Engineer: The target is the putative 5'(3')-deoxyribonucleotidase from Chlorobaculum tepidum: MGTRWFAKNTTMSKNSIVIGVDLDGVCADFYGRMRQIASEWFERPIDELPEEVSWGLSEWGITNPSQYDSLHRFAVTQRELFSSMEAIPGARKYLRQLSDEGFRIRIITHRLFIHYFHATAVQQTVNWLDSHGIPYWDLCFVKEKTQVGADIYIEDSPENVAQLRGRGLFTICFGNSTNRHIEELRAASWQDVYDMIKAFVT

The starting nanobody, numbered sequentially along its chain, is: EVQLVESGGGVVQPGGSLRLSCAASGFTLSNKFVYWYRQAAGIERELIATIESNGKIAYVDSVKGRFTISRDNSENTMYLQMNSLRAEDTGLYYCARYIVGDGIYPYWGQGTLVTVSS

Co-folded model of the target and the binder:
């Protein structure tokens, strides 16, 4: 009689809106923690590294992708980057509120690009989510955010924002210094994210 | 049924102007997120202008100062006034919104073609 059909419909949660949430720069203060690690890496006092940065971190003296990759690898493997970031204010509070209101939280993150350290990246990520009380229904490690599917995306990367929006996907830009040029659908805080989502779905 | 119908496209010289219309039926435009997109041949769609539900209007850098989005709630129609048109503005122009149901489904009009040629 369709217990298989009924269970499939129930499992798909026909009334759930899926929110695809990036971690770095959205939930987790990637730039704040990376600044501390970069200060150590370059042996420079932290006050010499600007808090206001552009994509690629050239303000800290990074001039090419190879330098960035070296710093990032050190940060993850030697300084626990993914488990040691502060939460961005409001991330826990508003993701809990959205989850309590029936939204399905799907974490979509690009953190598996360090060869031979996938277990490290995954473990740090899960530990961070648990310790900061971030609710989620799904945890997805992908390079291409569009391959997972969500109804609403929250991103800080200018490239990802443009790509998602080019596909017609409703994408909130979580504002920071790397994305100041993006004024449309921009949130300055997790309160703004929440208000925008509620206005969008009603 | 929900419909968005774009009109007002055409052929225009560089420096010229066009006014695009987006007529909505099956829903009211007021207090909704509404969007203009464009697509040049062989390129991904580009979001160019938004009206958010609270009335906030924003434009991408490539059209700021030249394009103006507006809404006439009595006619349930959104407009895009395009001034100082350039060859790179050539493309298919769409208005868009999202339908909220069991999920969120993007809905596009059919588009209206704008050709800027010298």
């Amino acid at each position: 009689m369709g217990t298989r059909w009924f269970a499939k419909n129930t499992t798909m949660s026909k009334n759930s809106i899926v929110i695809g949430v990036d971690l770095d720069g959205v939930c987790a203060d990637f730039y704040g923690r990376m600044r501390q690690i970069a200060s150590e890496w370059f042996e420079r006092p932290i006050d010499e590294l600007p808090e206001e940065v552009s994509w690629g971190l050239s303000e800290w003296g990074i001039t090419n992708p190879s330098q960035y990759d070296s710093l990032h690898r050190f940060a993850v493997t030697q300084r626990e980057l993914f488990s040691s970031m502060e939460a961005i204010p409001g991330a826990r509070k508003y993701l809990r509120q959205l989850s309590d209101e029936g939204f399905r939280i799907r974490i979509i993150t690009h953190r598996l690009f360090i060869h031979y350290f996938h277990a490290t990246a995954v473990q740090q990520t899960v530990n961070w989510l648990d310790s900061h009380g971030i609710p989620y229904w799904d945890l997805c490690f992908v390079k291409e955010k569009t391959q997972v599917g969500a109804d609403i995306y929250i991103e800080d990367s200018p490239e990802n924002v443009a790509q998602l929006r080019g596909r017609g996907l409703f994408t909130i830009c979580f504002g920071n210094s790397t994305n100041r040029h993006i004024e449309e659908l921009r949130a300055a805080s997790w309160q703004d994210v929440y208000d925008m989502i509620k206005a969008f779905v009603t | 049924e929900v419909q968005l119908v774009e009109s007002g496209g055409g052929v225009v010289q560089p420096g010229g102007s066009l006014r695009l219309s987006c007529a909505a039926s099956g829903f009211t435009l007021s207090n909704k997120f509404v969007y203009w997109y464009r697509q040049a041949a062989g390129i991904e769609r580009e979001l160019i202008a938004t009206i958010e539900s609270n009335g906030k209007i924003a434009y991408v850098d490539s059209v700021k100062g030249r394009f103006t989005i507006s809404r006439d709630n009595s006619e349930n129609t959104m407009y895009l006034q395009m001034n100082s048109l350039r060859a790179e503005d050539t493309g298919l122009y769409y208005c868009a919104r999202y339908i909220v149901g069991d999920g969120i489904y993007p809905y596009w009009g059919q588009g209206t073609l704008v050709t800027v040629s010298s």

Analyst: All structures and outcomes here are predicted rather than measured, so real binding may differ.

Engineer: Tell me plainly whether I104L, in the binder's CDR3, helps or harms binding.

Analyst: It harms predicted binding slightly, so the parent stays. Ile104 rests against target Ile17, Asp151, Ile152 and Phe200, with a backbone hydrogen bond to Asp151. Leucine packs against only Asp151 and Phe200, and its backbone bonds to target Lys8 instead. Isoleucine branches closer to the backbone, which may suit this patch better.

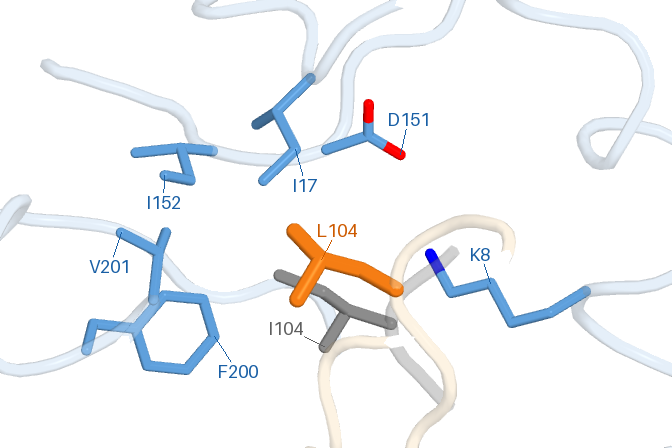
I104L beside target Ile17, Asp151 and Phe200, with the old side chain gray, the new one orange and target residues blue. Dashes in these pictures mark polar contacts in a single prediction; the description keeps to bonds found in a majority of the models.

Engineer: Does V100L, also in CDR3, improve recognition of the target?

Analyst: No, predicted recognition is about the same, and valine stays. It only grazes target Ile17, Phe200 and Val201. The longer leucine settles against Val201, but the binder's framework loses its contacts with target Arg165, perhaps cancelling the gain.

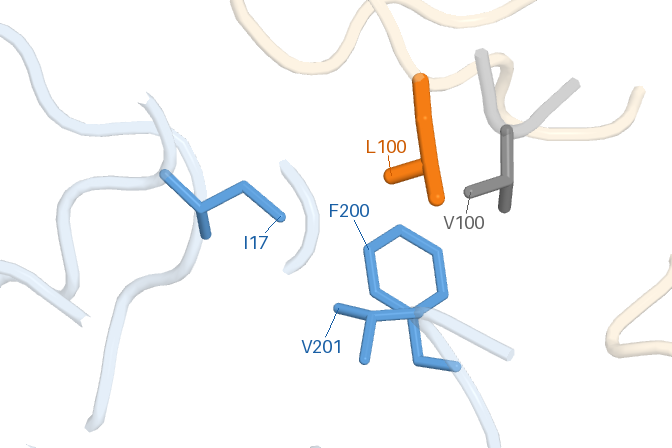
V100L with target Ile17, Phe200 and Val201.

Engineer: Predict the effect of S53W, in CDR2, on complex formation.

Analyst: Complex formation is predicted to be favoured, and this design becomes the parent. Serine scarcely reaches target Ala199, whereas tryptophan lies against Asp195, Met196 and Ala199 on a target helix. Its broad ring probably covers surface that serine leaves exposed.

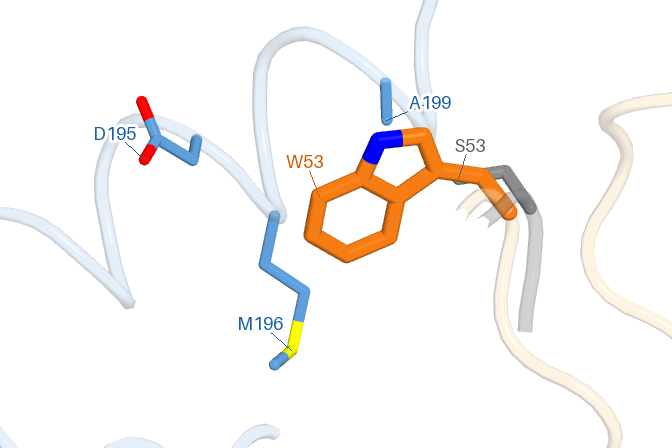
S53W with target Asp195, Met196 and Ala199.

Engineer: Where does I104Y land relative to the parent?

Analyst: Below it in the predictions. Tyrosine keeps the backbone bond to target Asp151 and the packing against Ile17 and Phe200. It gains packing and a hydrogen bond at target Val201 but no longer packs against Asp151 or Ile152. I infer that the ring fits less well than a compact aliphatic group.

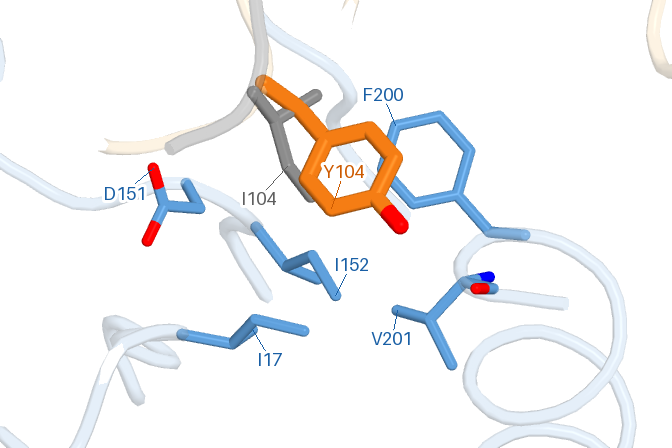
I104Y with target Ile17, Asp151, Ile152, Phe200 and Val201.

Engineer: Does E52L/A58S/Y98H, spanning CDR2 and CDR3, help or harm binding?

Analyst: Neither, really, as modelled, so the parent stands. Leu52 still touches target Leu185, but cannot make glutamate's hydrogen bond to its backbone. Ser58 meets target Glu183 and Glu184 as alanine does. His98 keeps tyrosine's bond to target Gly168 and its contacts with Phe170 and Phe200, while giving up packing against Gly168 and Leu169. Opposing effects could be hidden in the combination.

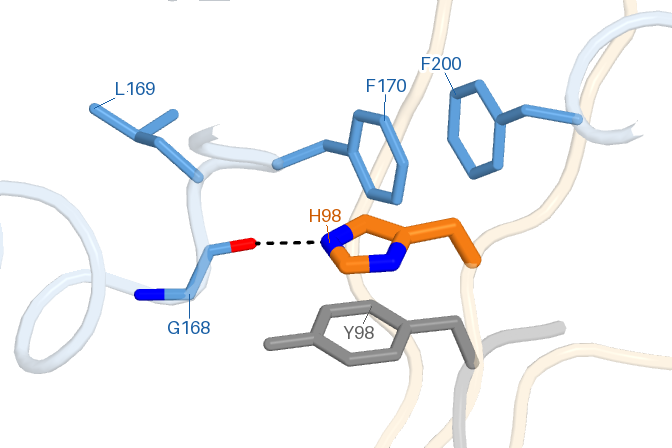
Y98H with target Gly168, Leu169, Phe170 and Phe200.

Engineer: Does F33Y, in CDR1, confer better recognition?

Analyst: No, computed recognition is essentially unaffected, and phenylalanine stays. Either ring sits among target Phe170, Leu185, Ala199 and Phe200. The added hydroxyl bonds to the backbone of target Met196, replacing a packing contact there in what looks like an even trade.

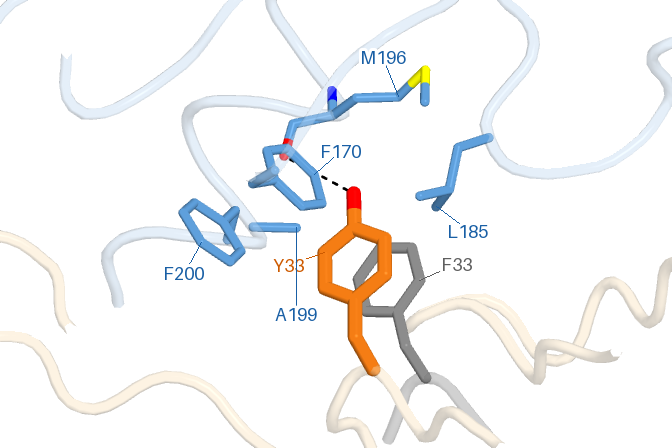
F33Y with target Phe170, Leu185, Met196, Ala199 and Phe200.

Engineer: What should P106I, in CDR3, do to complex formation?

Analyst: It is predicted to favour it, and Ile106 joins Trp53 in the parent. Proline only brushes target Gly168, while isoleucine packs against it. Glycine leaves its backbone accessible, so a nonpolar side chain with more reach may cover it well. Removing proline could also let the binder's loop adjust.

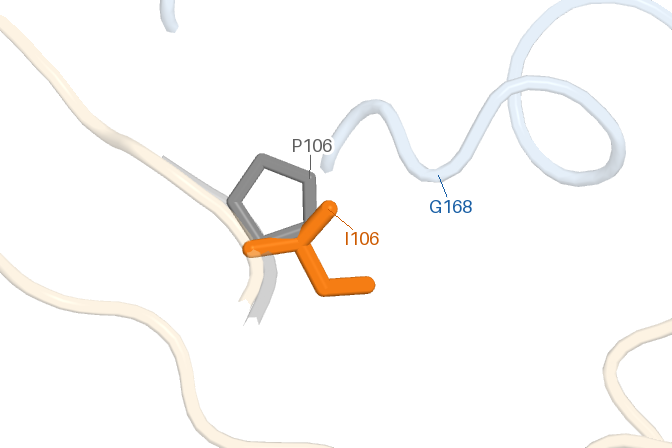
P106I with target Gly168.

Engineer: Where does I104R fall against this parent?

Analyst: Far below it, by prediction. Isoleucine's contacts with target Ile17, Asp151, Ile152 and Phe200 all disappear, and arginine finds no stable partner, not even the aspartate. A long, charged side chain seems poorly matched to this mostly hydrophobic patch.

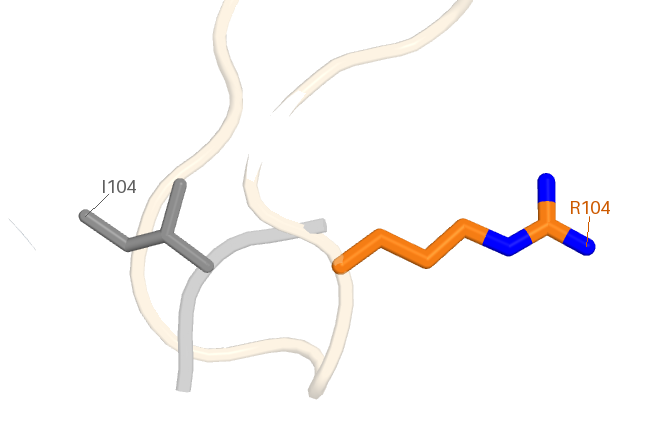
I104R, with the old binder laid onto the new pose and no target residue near enough to draw.

Engineer: Tell me whether A58S/Y98H/I104V helps or harms.

Analyst: It helps predicted binding, and all three changes enter the parent. Ser58 retains alanine's contacts with target Glu183 and Glu184. His98 hydrogen-bonds to the backbone of both target Gly168 and Phe170, where the outgoing tyrosine bonds only to Gly168. Val104 still packs against target Asp151 and Phe200, but loses Ile17, Ile152 and the backbone bond. This design alone cannot assign the credit.

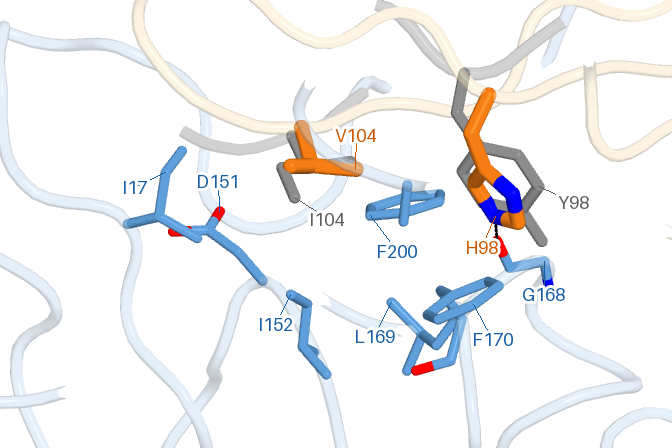
Y98H/I104V with target Asp151, Gly168, Phe170 and Phe200.

Engineer: Does T50A, in CDR2, improve recognition?

Analyst: No, recognition is expected to stay level, and threonine is kept. Thr50 leans on target Leu185, which alanine hardly reaches. Binder Tyr35 picks up contact with that leucine and may compensate.

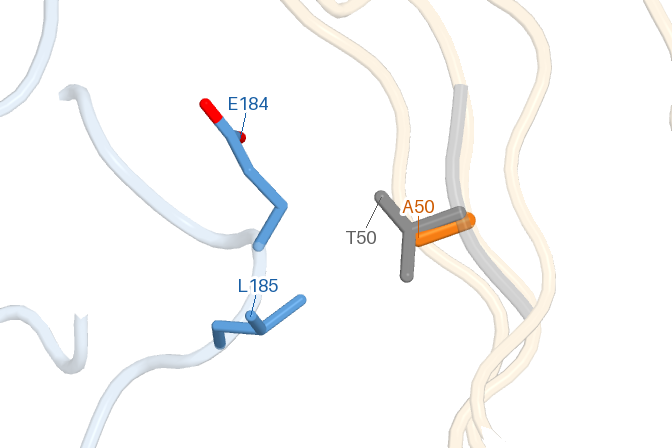
T50A with target Glu184 and Leu185.

Engineer: Predict how T50H affects complex formation.

Analyst: It is predicted to be strongly disfavoured. Histidine touches target Glu184 as well as Leu185, but binder Glu52 and Lys56 lose their bonds to the backbone of target Leu185 and Glu183, respectively. Since alanine is tolerated, the likely trouble is bulk, with the ring pushing CDR2 out of place.

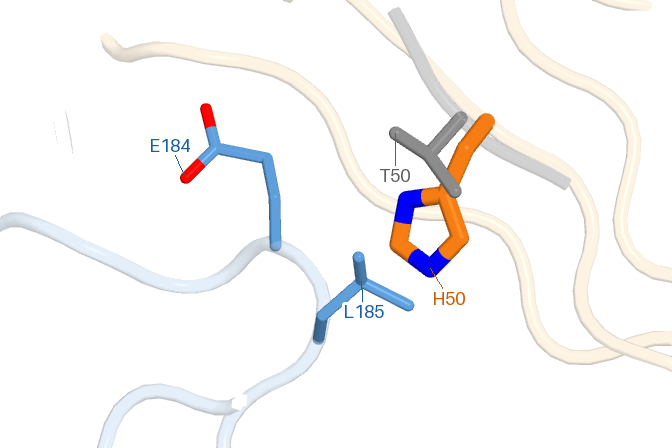
T50H with target Glu184 and Leu185.

Engineer: Where does V34M/E52L/Y105R, with a change in each CDR, land?

Analyst: Below the parent, as computed. Binder positions 34 and 105 have no lasting target contact before or after. Leu52 keeps the packing against target Leu185 without glutamate's hydrogen bond, and the bond to target Glu183 passes from binder Lys56 to Ser58. Only E52L alters a direct contact of its own, but the others could affect the binder's shape.

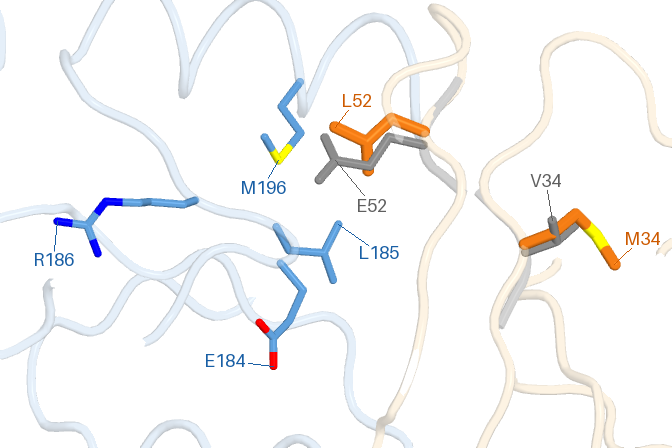
V34M/E52L with target Glu184, Leu185, Arg186 and Met196.

Engineer: Does E52L/Y105R/I106P help or harm binding?

Analyst: It harms modelled binding. Leu52 again lacks the bond to target Leu185, and Arg105 has no steady partner. Pro106 still meets target Gly168, while binder His98 loses its bond to target Phe170. Restoring proline undoes an earlier gain and may contribute, though its share is not isolated.

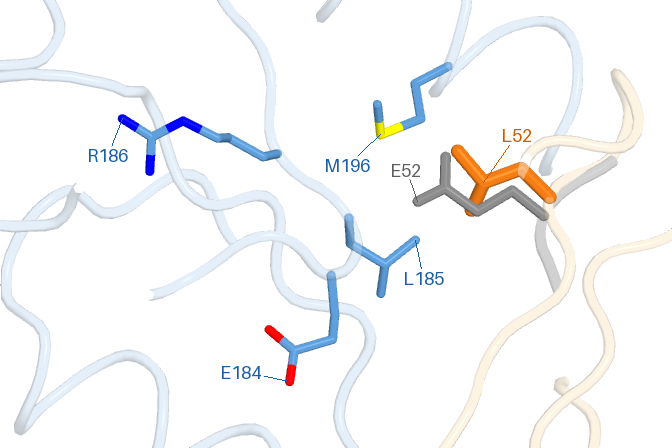
E52L with target Glu184, Leu185, Arg186 and Met196.

Engineer: Does the reversal H98Y give improved recognition?

Analyst: No, predicted recognition worsens, so histidine stays. Tyrosine adds packing against target Gly168 and Leu169 but lacks the bond to Phe170, and binder Tyr37 loses its bond to target Arg165. This single change supports a role for His98 in the earlier combined gain, perhaps because the smaller ring seats better along the target loop.

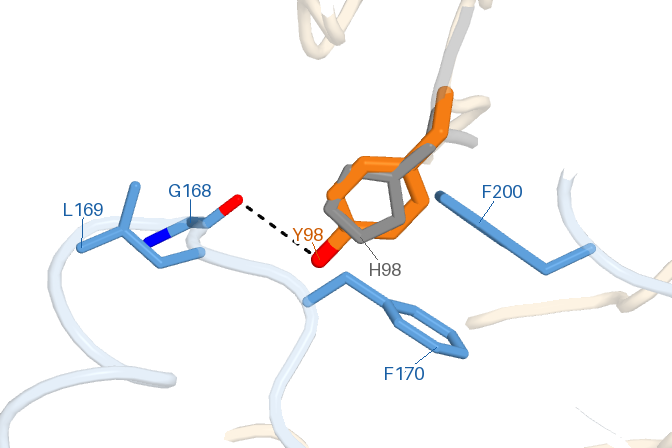
H98Y with target Gly168, Leu169, Phe170 and Phe200.

Engineer: What do you predict for complex formation with Y105R alone?

Analyst: It is predicted to be about unchanged, and the parent stays. Neither side chain holds a target contact. Binder His98 loses its bond to target Phe170 without evident cost, so that bond alone may not explain histidine's advantage. The result also shifts suspicion toward the other changes in the two combinations containing Y105R.

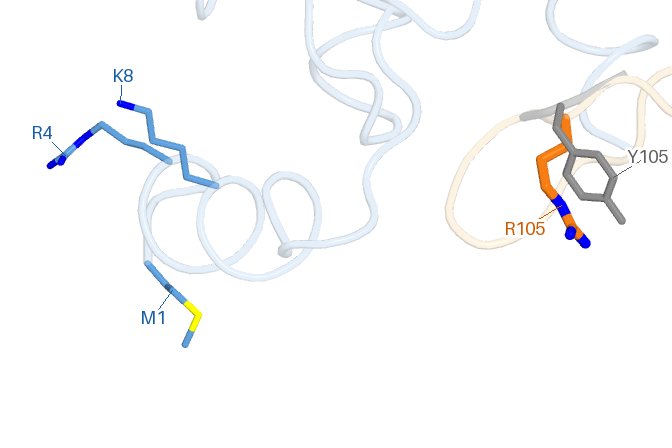
Y105R with target Met1, Arg4 and Lys8.

Engineer: Where does V104I stand relative to the parent?

Analyst: On par in the predictions, so valine remains. Isoleucine regains target Ile17 while keeping Asp151 and Phe200, which suggests the Ile17 contact is dispensable. Valine and isoleucine both branch at the beta carbon, unlike leucine, tyrosine and arginine, and that shape may be what matters.

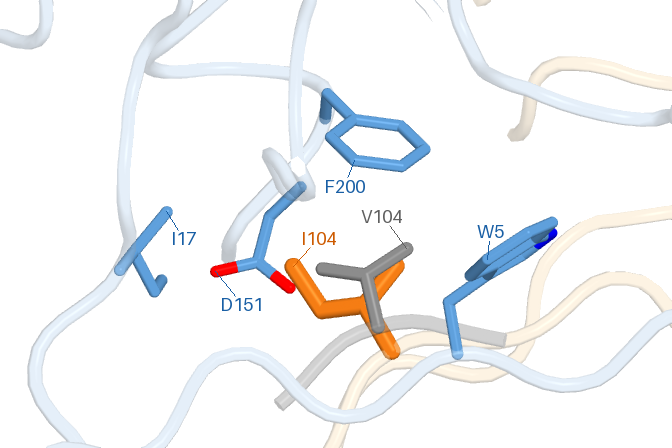
V104I with target Trp5, Ile17, Asp151 and Phe200.

Engineer: Tell me plainly whether Y107I, at the end of CDR3, helps or harms.

Analyst: Neither, by prediction, and it is not carried forward. Neither residue engages the target consistently. Binder Asp102 gains a hydrogen bond and packing with target Asn15, to no apparent benefit.

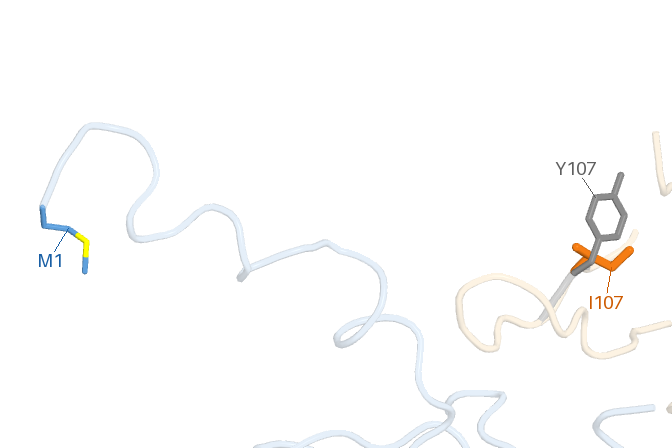
Y107I with target Met1.

Engineer: Does E52T confer improved recognition?

Analyst: No, modelled recognition is much the same, and glutamate stays. Threonine only skims target Leu185 and loses the bond to its backbone, while binder Lys56 loses its bond to target Glu183. Those bonds therefore seem optional, and their loss alone is unlikely to explain the poorer designs carrying E52L or T50H.

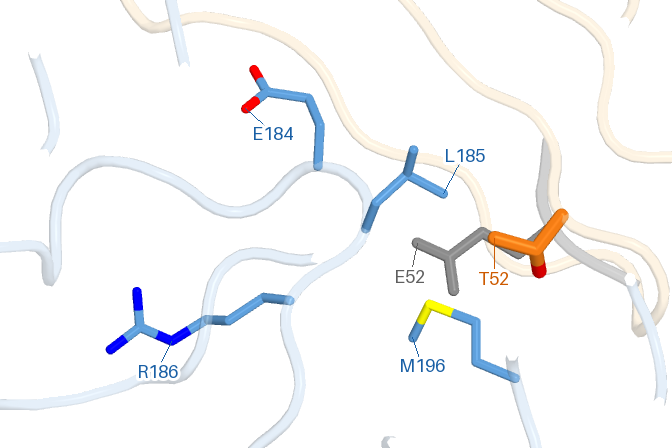
E52T with target Glu184, Leu185, Arg186 and Met196.

Engineer: Predict the outcome of T50H/E52F/H98V for complex formation.

Analyst: It is predicted to be strongly disfavoured. In the parent, Thr50 and Glu52 meet target Leu185, and His98 engages target Gly168, Phe170 and Phe200. The new design cannot be placed reliably on the target, so its contacts explain nothing. T50H is very costly alone, and a further ring in CDR2 or the loss of His98 might add to that.

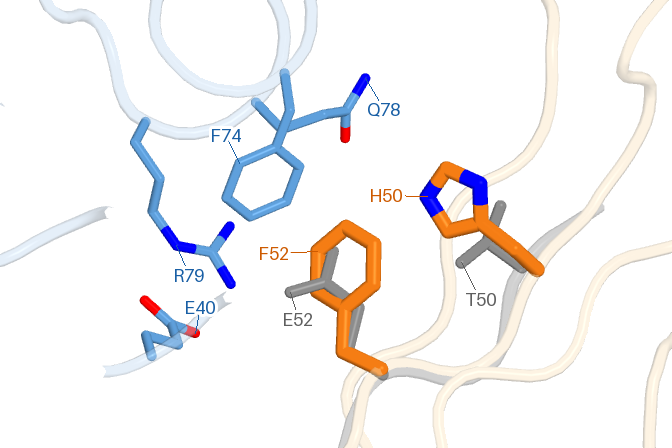
T50H/E52F, with the old binder laid onto the new pose and target Glu40, Phe74, Gln78 and Arg79 drawn.

Engineer: Which design is best overall?

Analyst: The one carrying S53W/A58S/Y98H/I104V/P106I. It is predicted to be far better than the start, with a confidently modelled interface. Its sequence is: EVQLVESGGGVVQPGGSLRLSCAASGFTLSNKFVYWYRQAAGIERELIATIEWNGKISYVDSVKGRFTISRDNSENTMYLQMNSLRAEDTGLYYCARHIVGDGVYIYWGQGTLVTVSS

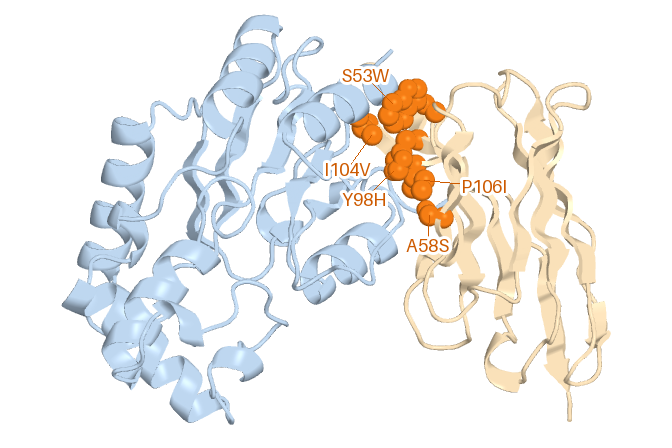
The final complex, with the target pale blue, the binder pale orange and side chains that differ from the start as orange spheres.

Engineer: What does this target want from a binder?

Analyst: The predictions favour aromatic cover for its hydrophobic surface. Binder position 33 takes phenylalanine or tyrosine against target Phe170, Leu185, Ala199 and Phe200, and tryptophan at 53 extends the cover to target Met196. In CDR3, they favour histidine at 98 along the backbone of target Gly168 and Phe170, valine or isoleucine at 104 against target Asp151 and Phe200, and isoleucine over proline at 106 beside target Gly168.

The framework also takes part, though its contacts go untested: Tyr37 bonds to target Arg165, Lys64 forms a salt bridge with target Glu183, and Trp108 rests on target Gly168. Binder positions 100, 105 and 107 tolerate the single changes tried, and 52 accepts glutamate or threonine. The separate effects of Leu52 and Ser58 in the binder remain uncertain.

The predictions argue most strongly against histidine at binder position 50, where small side chains fit, and arginine at 104, where tyrosine also costs and leucine costs slightly. Across these designs, a side chain's fit appears to matter more than an added contact or hydrogen bond.